User: The target is the HTH OST-type domain of bovine meiosis regulator and mRNA stability factor 1.

Target sequence: RFKALAAQFVKLLRSQKDNCLMMTDLLKEYAKTFGYTFRLQDYDVSSVSALTQKLCHVVKVADMESGKQIQLINRK

Starting minibinder: GVIAALRTLLRSYRRVRRAKRAGRSAREIRRLLDAFRDDLQRAYVLADAEFGGDESSPEERALRAAARSIDRLVRAELASN

All structures and binding effects discussed here are computed, not measured.

The first round makes V16I in the binder's helix 1 and Q41T in helix 2. With no reliable starting pose, neither old residue has assignable contacts. How would the variant fare?

Model: Likely better, and it becomes the baseline. T41 rests against target L27, R39 and L40, and hydrogen-bonds to target Q41 and the L40 backbone. I16 makes no lasting contact, so threonine, with both a methyl and a hydroxyl, is the likelier contributor, though the pair is not separated.

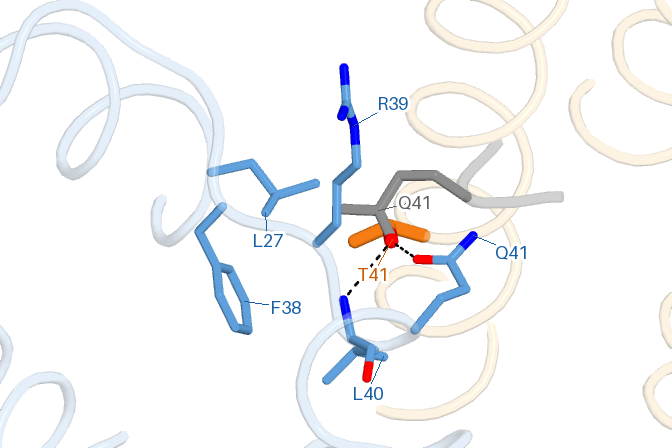
Q41T, with the old side chain gray, the new one orange, and target L27, F38, R39, L40 and Q41 blue. Each close-up shows one of several predicted models, with close polar atoms joined by dashes; the text counts only contacts that most of the models share.

User: In what direction would R7N, F36Y and D48E move binding? Only D48, in helix 2, has steady contacts, touching target M23, S47 and V48 and bonding to the V48 backbone.

Model: Upward, by prediction, and all three carry forward. E48 keeps those contacts, reaches target K68, and hydrogen-bonds to the S49 side chain and backbone. Binder V45 also gains target V48. Glutamate's extra reach may explain this, though N7 and Y36 could act indirectly.

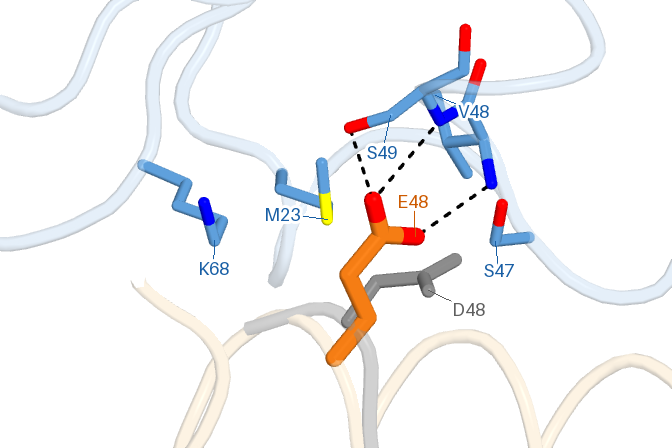
D48E beside target M23, S47, V48, S49 and K68.

User: I need at least the baseline's binding. Does T41D with R42D and G52E clear that bar? T41 bonds to target L40 and Q41, R42 lies against L27, and loop residue G52 grazes K68.

Model: No, it is predicted to fall far short, with no reliable pose. One possible cause is that aspartate cannot donate threonine's hydrogen bond and puts charge beside the target's leucines.

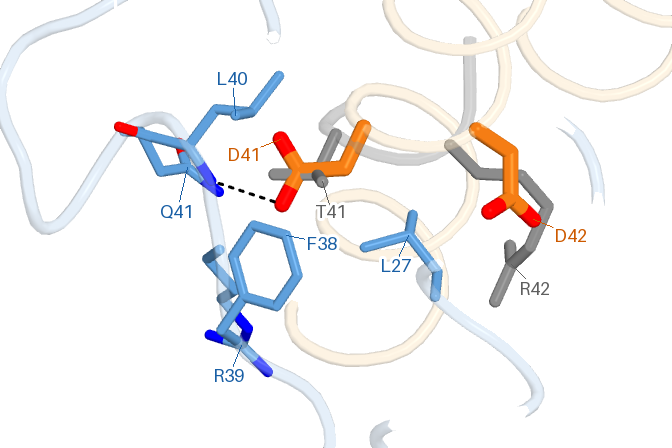
T41D and R42D with target L27, F38, R39, L40 and Q41.

User: Do D34F, Y44S and V45M hurt or help? D34 brushes target R39, Y44 meets L40 and S46, and V45 meets L27 and V48.

Model: They hurt badly in the prediction, leaving no dependable pose. Serine may remove useful ring packing, while methionine may crowd the space valine fills.

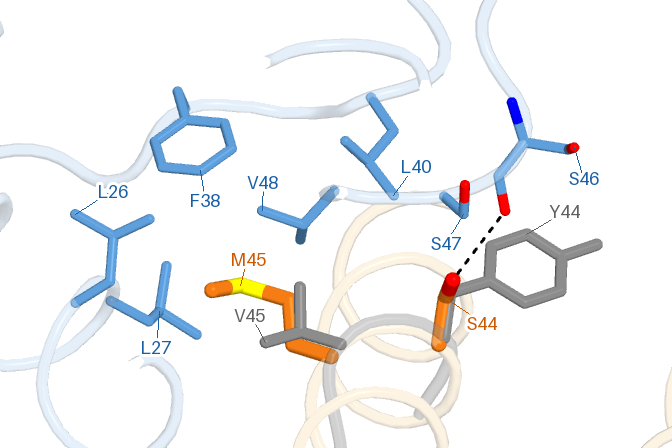
V45M and Y44S with target L26, L27, F38, L40 and S46 through V48.

User: Rank R37Q, D38T and R64L together against the baseline. R37's backbone bonds to target Q41, D38 touches T37 and forms a salt bridge with R39, and R64, in helix 3, bonds to the S46 backbone.

Model: The baseline is predicted to bind more strongly. Q37 adds a hydrogen bond to target Q41, but T38 only grazes T37 and R39, and L64 loses contact. Binder D34 now pairs with target R39, while binder V45 leaves V48. The losses apparently outweigh the gains.

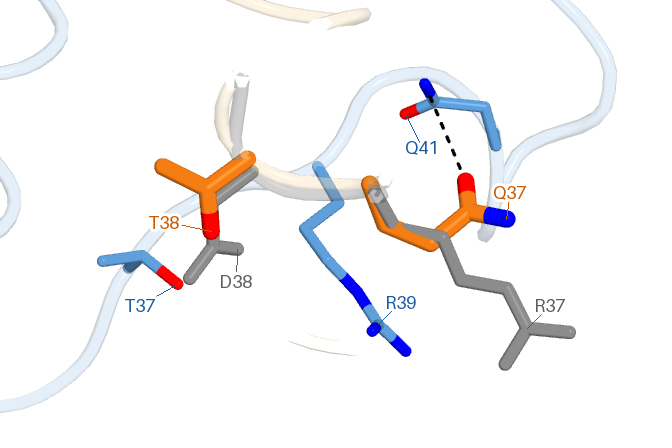
R37Q and D38T near target T37, R39 and Q41.

User: Does R42D with Y44F raise, lower or preserve binding? R42 contacts target L27, and Y44 contacts L40 and S46.

Model: It lowers predicted binding. F44 keeps tyrosine's partners, but D42 scarcely reaches L27. Binder V45 loses target V48, although binder D38 gains a bond to T37. Short, charged aspartate probably covers leucine less well than arginine's long stem.

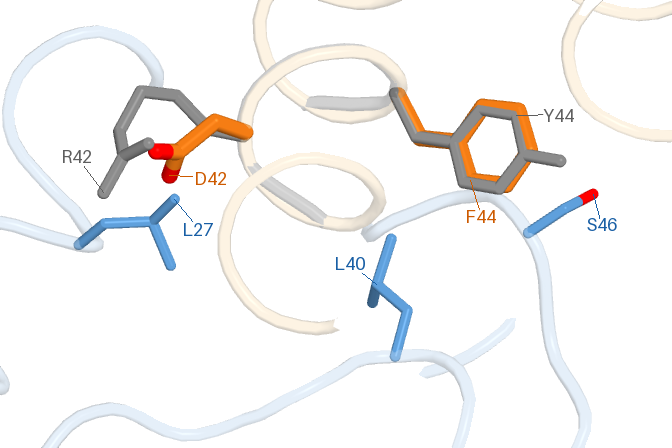
Y44F and R42D beside target L27, L40 and S46.

User: How would a binder carrying D38Y, Y44S and E48L fare? D38 pairs with target R39, Y44 lies against L40 and S46, and E48 bonds to V48 and S49.

Model: Likely far worse than the baseline, with no trustworthy pose. Removing a salt bridge partner, an aromatic ring and a hydrogen-bond acceptor together plausibly weakens helix 2's hold in several places.

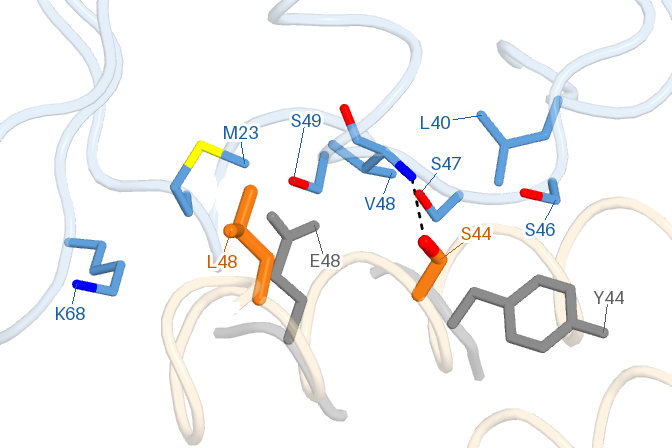
E48L and Y44S with target M23, L40, S46 through S49, and K68.

User: Which way, if any, would D34H and G53H move binding? D34 grazes target R39, and loop residue G53 grazes D63 and K68.

Model: Predicted binding stays about level, so the baseline stands. H34 hydrogen-bonds to target R39, and H53 to the backbone of M64 and E65. Binder D38 gains a bond to target T37, while E48 loses S47. The new bonds may merely replace bonds to water.

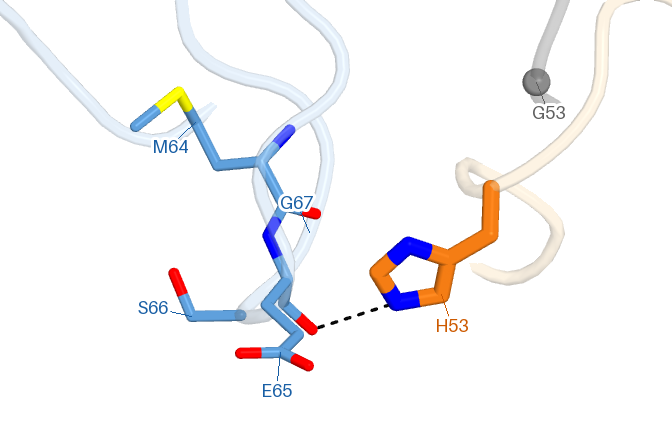
G53H near target M64, E65, S66 and G67, with the old binder laid onto the new pose.

User: Does I16V with T41N at least match the baseline? I16 has no steady partner, while T41 sits against target L27, R39 and L40 and bonds to L40 and Q41.

Model: No, it is expected to fall short. N41 bonds to the backbone of target F38 and L40 but loses L27 and Q41. Binder R37 and L40 also lose target Q41, and Y44 loses target L40, despite new contacts from binder D34, V45 and L46. Asparagine may lack the compact nonpolar surface that seats this helix.

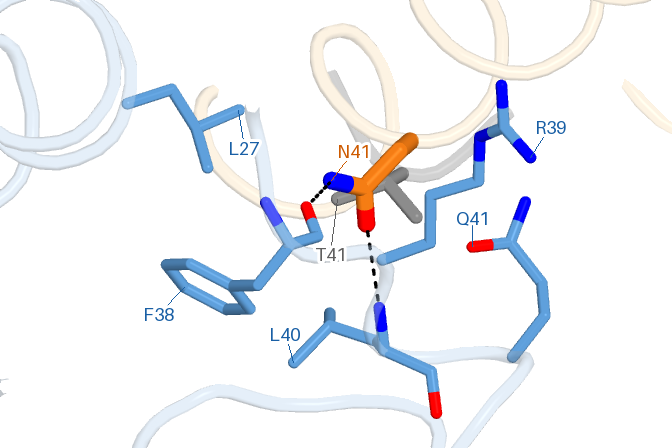
T41N among target L27, F38, R39, L40 and Q41.

User: Say whether T41D, E48D and R64F hurt or help. The old residues bond to the target backbone: T41 at L40, E48 at V48 and S49, and R64 at S46.

Model: They greatly hurt computed binding, and no credible pose emerges. An earlier baseline docks with D48, so that reversal alone seems an insufficient explanation.

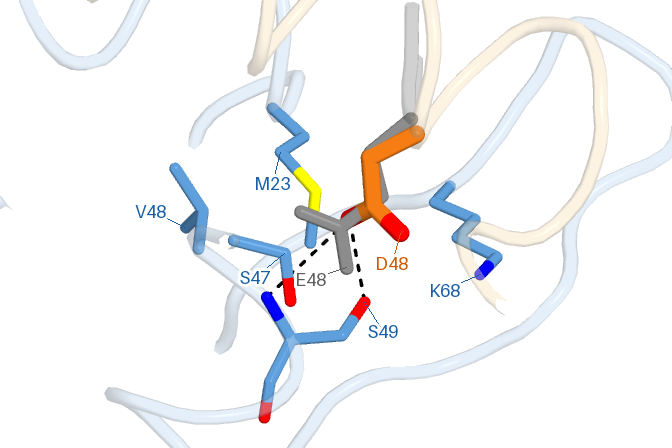
E48D beside target M23, S47, V48, S49 and K68.

User: K20, in helix 1, has no steady target contact. Which binds more strongly, K20R or the baseline?

Model: Neither; they look equivalent in the prediction, and K20 stays. R20 also finds no partner, as might be expected away from the interface. Binder D34 gains a salt bridge to target R39, and V45 reaches M23, without evident benefit.

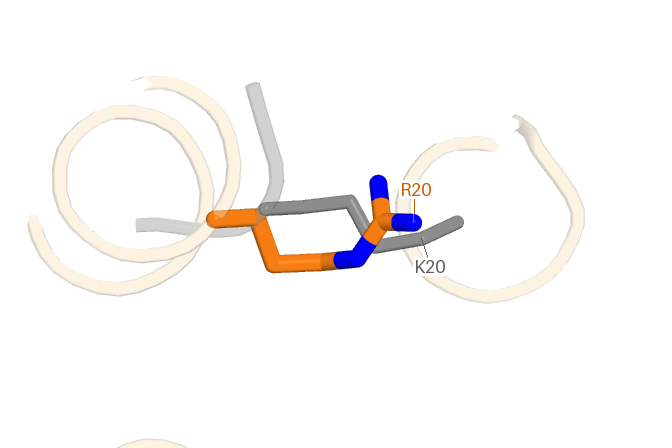
K20R, with no target residue close enough to draw.

User: Do T41D, A49V and D71N raise, lower or preserve binding? T41 bonds to target L40 and Q41, A49 touches M23, and D71, in helix 3, has no steady partner.

Model: They lower predicted binding sharply, and the binder cannot be placed reliably. Aspartate at 41 is again a suspect, though its companions could contribute.

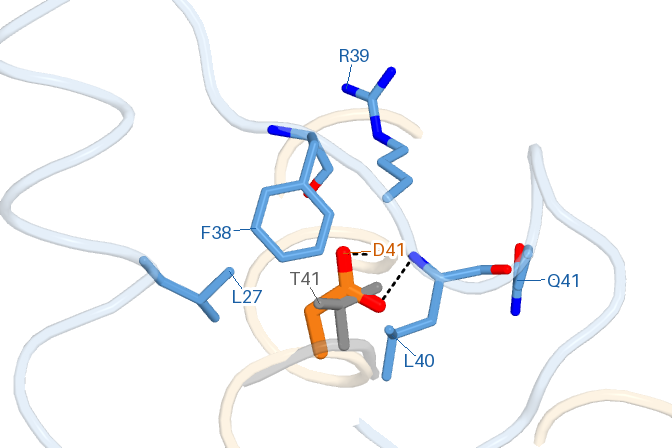
T41D with target L27, F38, R39, L40 and Q41.

User: How would D38N, V45K and R64Q fare together? D38 pairs with target R39, V45 rests against L27 and V48, and R64 bonds to the S46 backbone.

Model: Likely far worse than the baseline, without a convincing pose. Lysine would bring charge into a hydrophobic contact, a plausible cause that this round does not isolate.

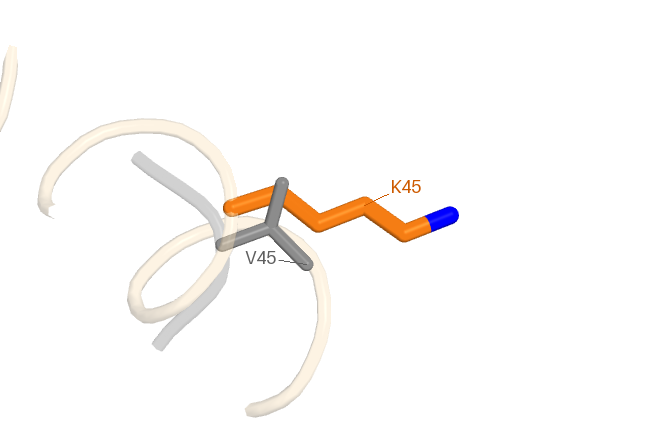
V45K, with the old binder laid onto the new pose and no target residue close enough to draw.

User: A43 is in helix 2 but has no steady target contact. In what direction would A43F move binding?

Model: Slightly upward in the prediction, making this the baseline. F43 has no steady contact either, and binder R64 loses its bond to target S46. The contacts do not explain the gain.

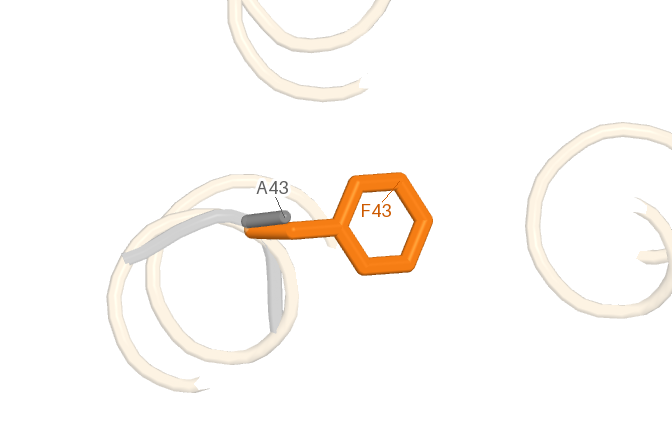
A43F, with no target residue close enough to draw.

User: Is R37H at least as good as this baseline? R37 lies against target R39, and its backbone bonds to Q41.

Model: Yes, it is predicted to match it, but is not carried forward. H37 still touches R39 and loses the Q41 bond. Binder D34 gains a salt bridge to target R39 and D38 contacts T37, perhaps compensating.

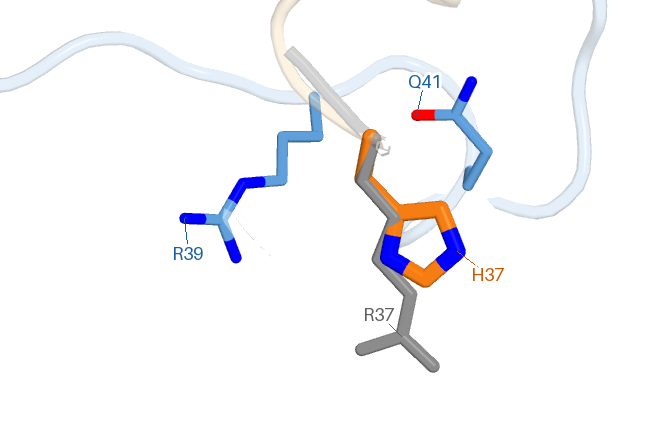
R37H beside target R39 and Q41.

User: Does T41D with V45E hurt or help? Both old residues touch target L27, with T41 also meeting R39, L40 and Q41, and V45 meeting V48.

Model: It hurts modelled binding severely, and no reliable pose remains. Carboxylates a helical turn apart would probably be costly to bury against these hydrophobic residues.

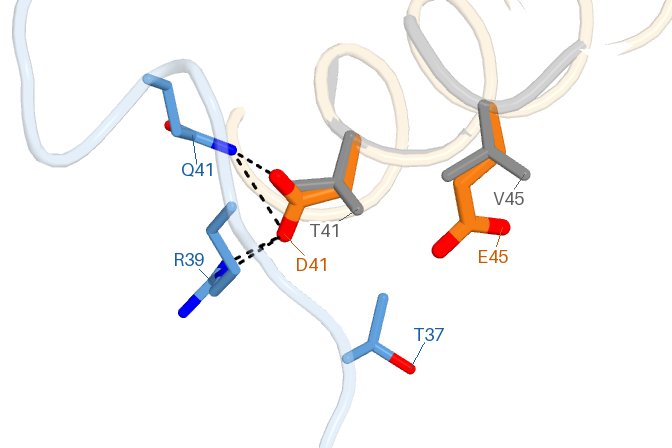
T41D and V45E with target T37, R39 and Q41, the old binder laid onto the new pose.

User: Rank T41S with A49V against the baseline. T41 nestles against target L27, R39 and L40, and A49 against M23.

Model: The baseline is expected to bind more strongly. S41 keeps target R39 and the L40 backbone bond but loses the leucine packing and the Q41 bond. Binder Y44 also loses target L40. V49 adds target T24, and binder D34, D38 and R64 gain contacts. Threonine's methyl may be what is missing, though valine's bulk could also matter.

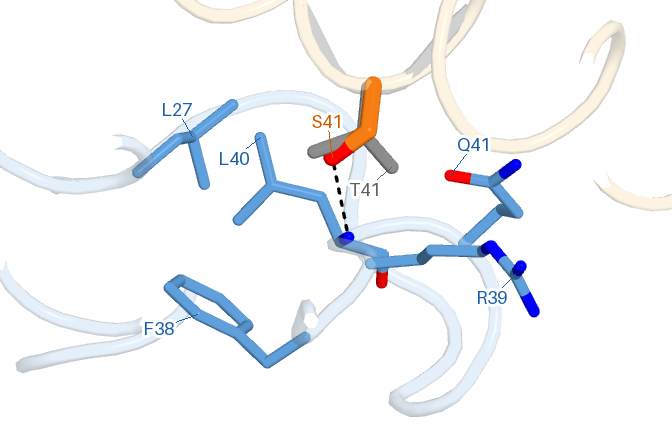
T41S among target L27, F38, R39, L40 and Q41.

User: Do Y36R, D38E and E48D raise, lower or preserve binding? Y36 has no steady partner, D38 pairs with target R39, and E48 bonds to V48 and S49.

Model: They lower predicted binding greatly, leaving no dependable pose. Both acidic positions keep their charge, so side-chain length may matter, but an indirect effect of R36 is also possible.

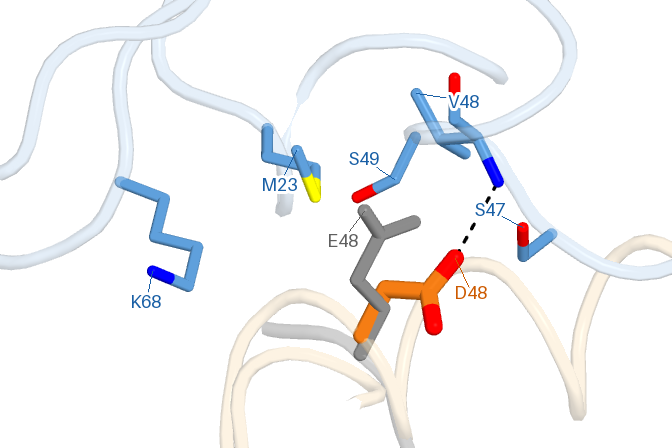
E48D near target M23, S47, V48, S49 and K68.

User: How would the binder fare with D34W, D38N and L40Q? D34 grazes target R39, D38 pairs with it, and binder L40 contacts target Q41.

Model: Likely on par with the baseline, which stays. W34 and N38 lie against target R39, N38 also meets T37, and Q40 only brushes Q41. Binder R37 and T41 lose their Q41 bonds, R37 nears the like-charged R39, and Y44 loses target L40. New packing may offset these costs, and the salt bridge appears dispensable here.

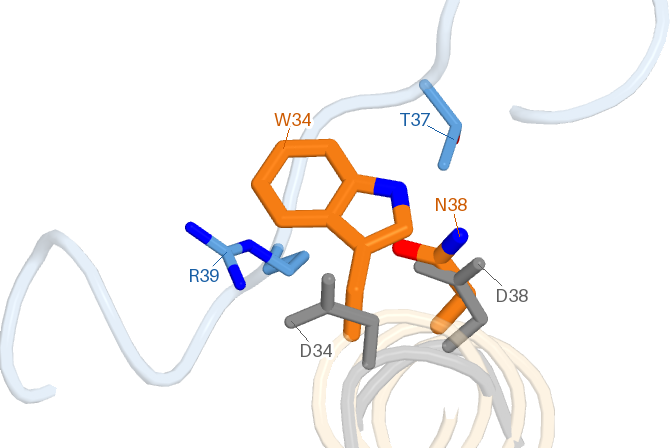
D38N and D34W beside target T37 and R39.

User: Which design is best overall?

Model: The one carrying R7N, V16I, F36Y, Q41T, A43F and D48E. It is predicted to bind far better than the start, with moderate confidence in its interface.

Its sequence: GVIAALNTLLRSYRRIRRAKRAGRSAREIRRLLDAYRDDLTRFYVLAEAEFGGDESSPEERALRAAARSIDRLVRAELASN

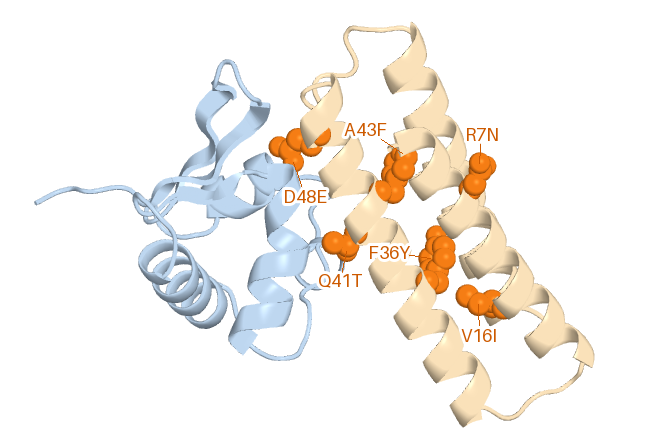
The whole final complex, with the target pale blue, the binder pale orange, and side chains that differ from the start as orange spheres.

User: What does this target want from a binder?

Model: The predictions favor an interface carried by helix 2. At binder position 41 they favor threonine, which combines packing against target L27 and L40 with hydrogen bonds to Q41 and the L40 backbone. At 48 they favor glutamate, long enough to bond with both target V48 and S49.

Around these, they favor nonpolar surface: R42's stem against target L27, an aromatic ring at 44 against L40, V45 against L27 and V48, and small A49 against M23. Binder positions 34, 37, 38 and 40, facing target R39 and Q41, look more tolerant, and extra hydrogen bonds at the edges bring no clear predicted gain.

The predictions disfavor designs with aspartate at 41 or 42, serine at 44, charge or extra bulk at 45, or a shorter or nonpolar residue at 48. Those substitutions all come with others, so their individual effects remain inferences.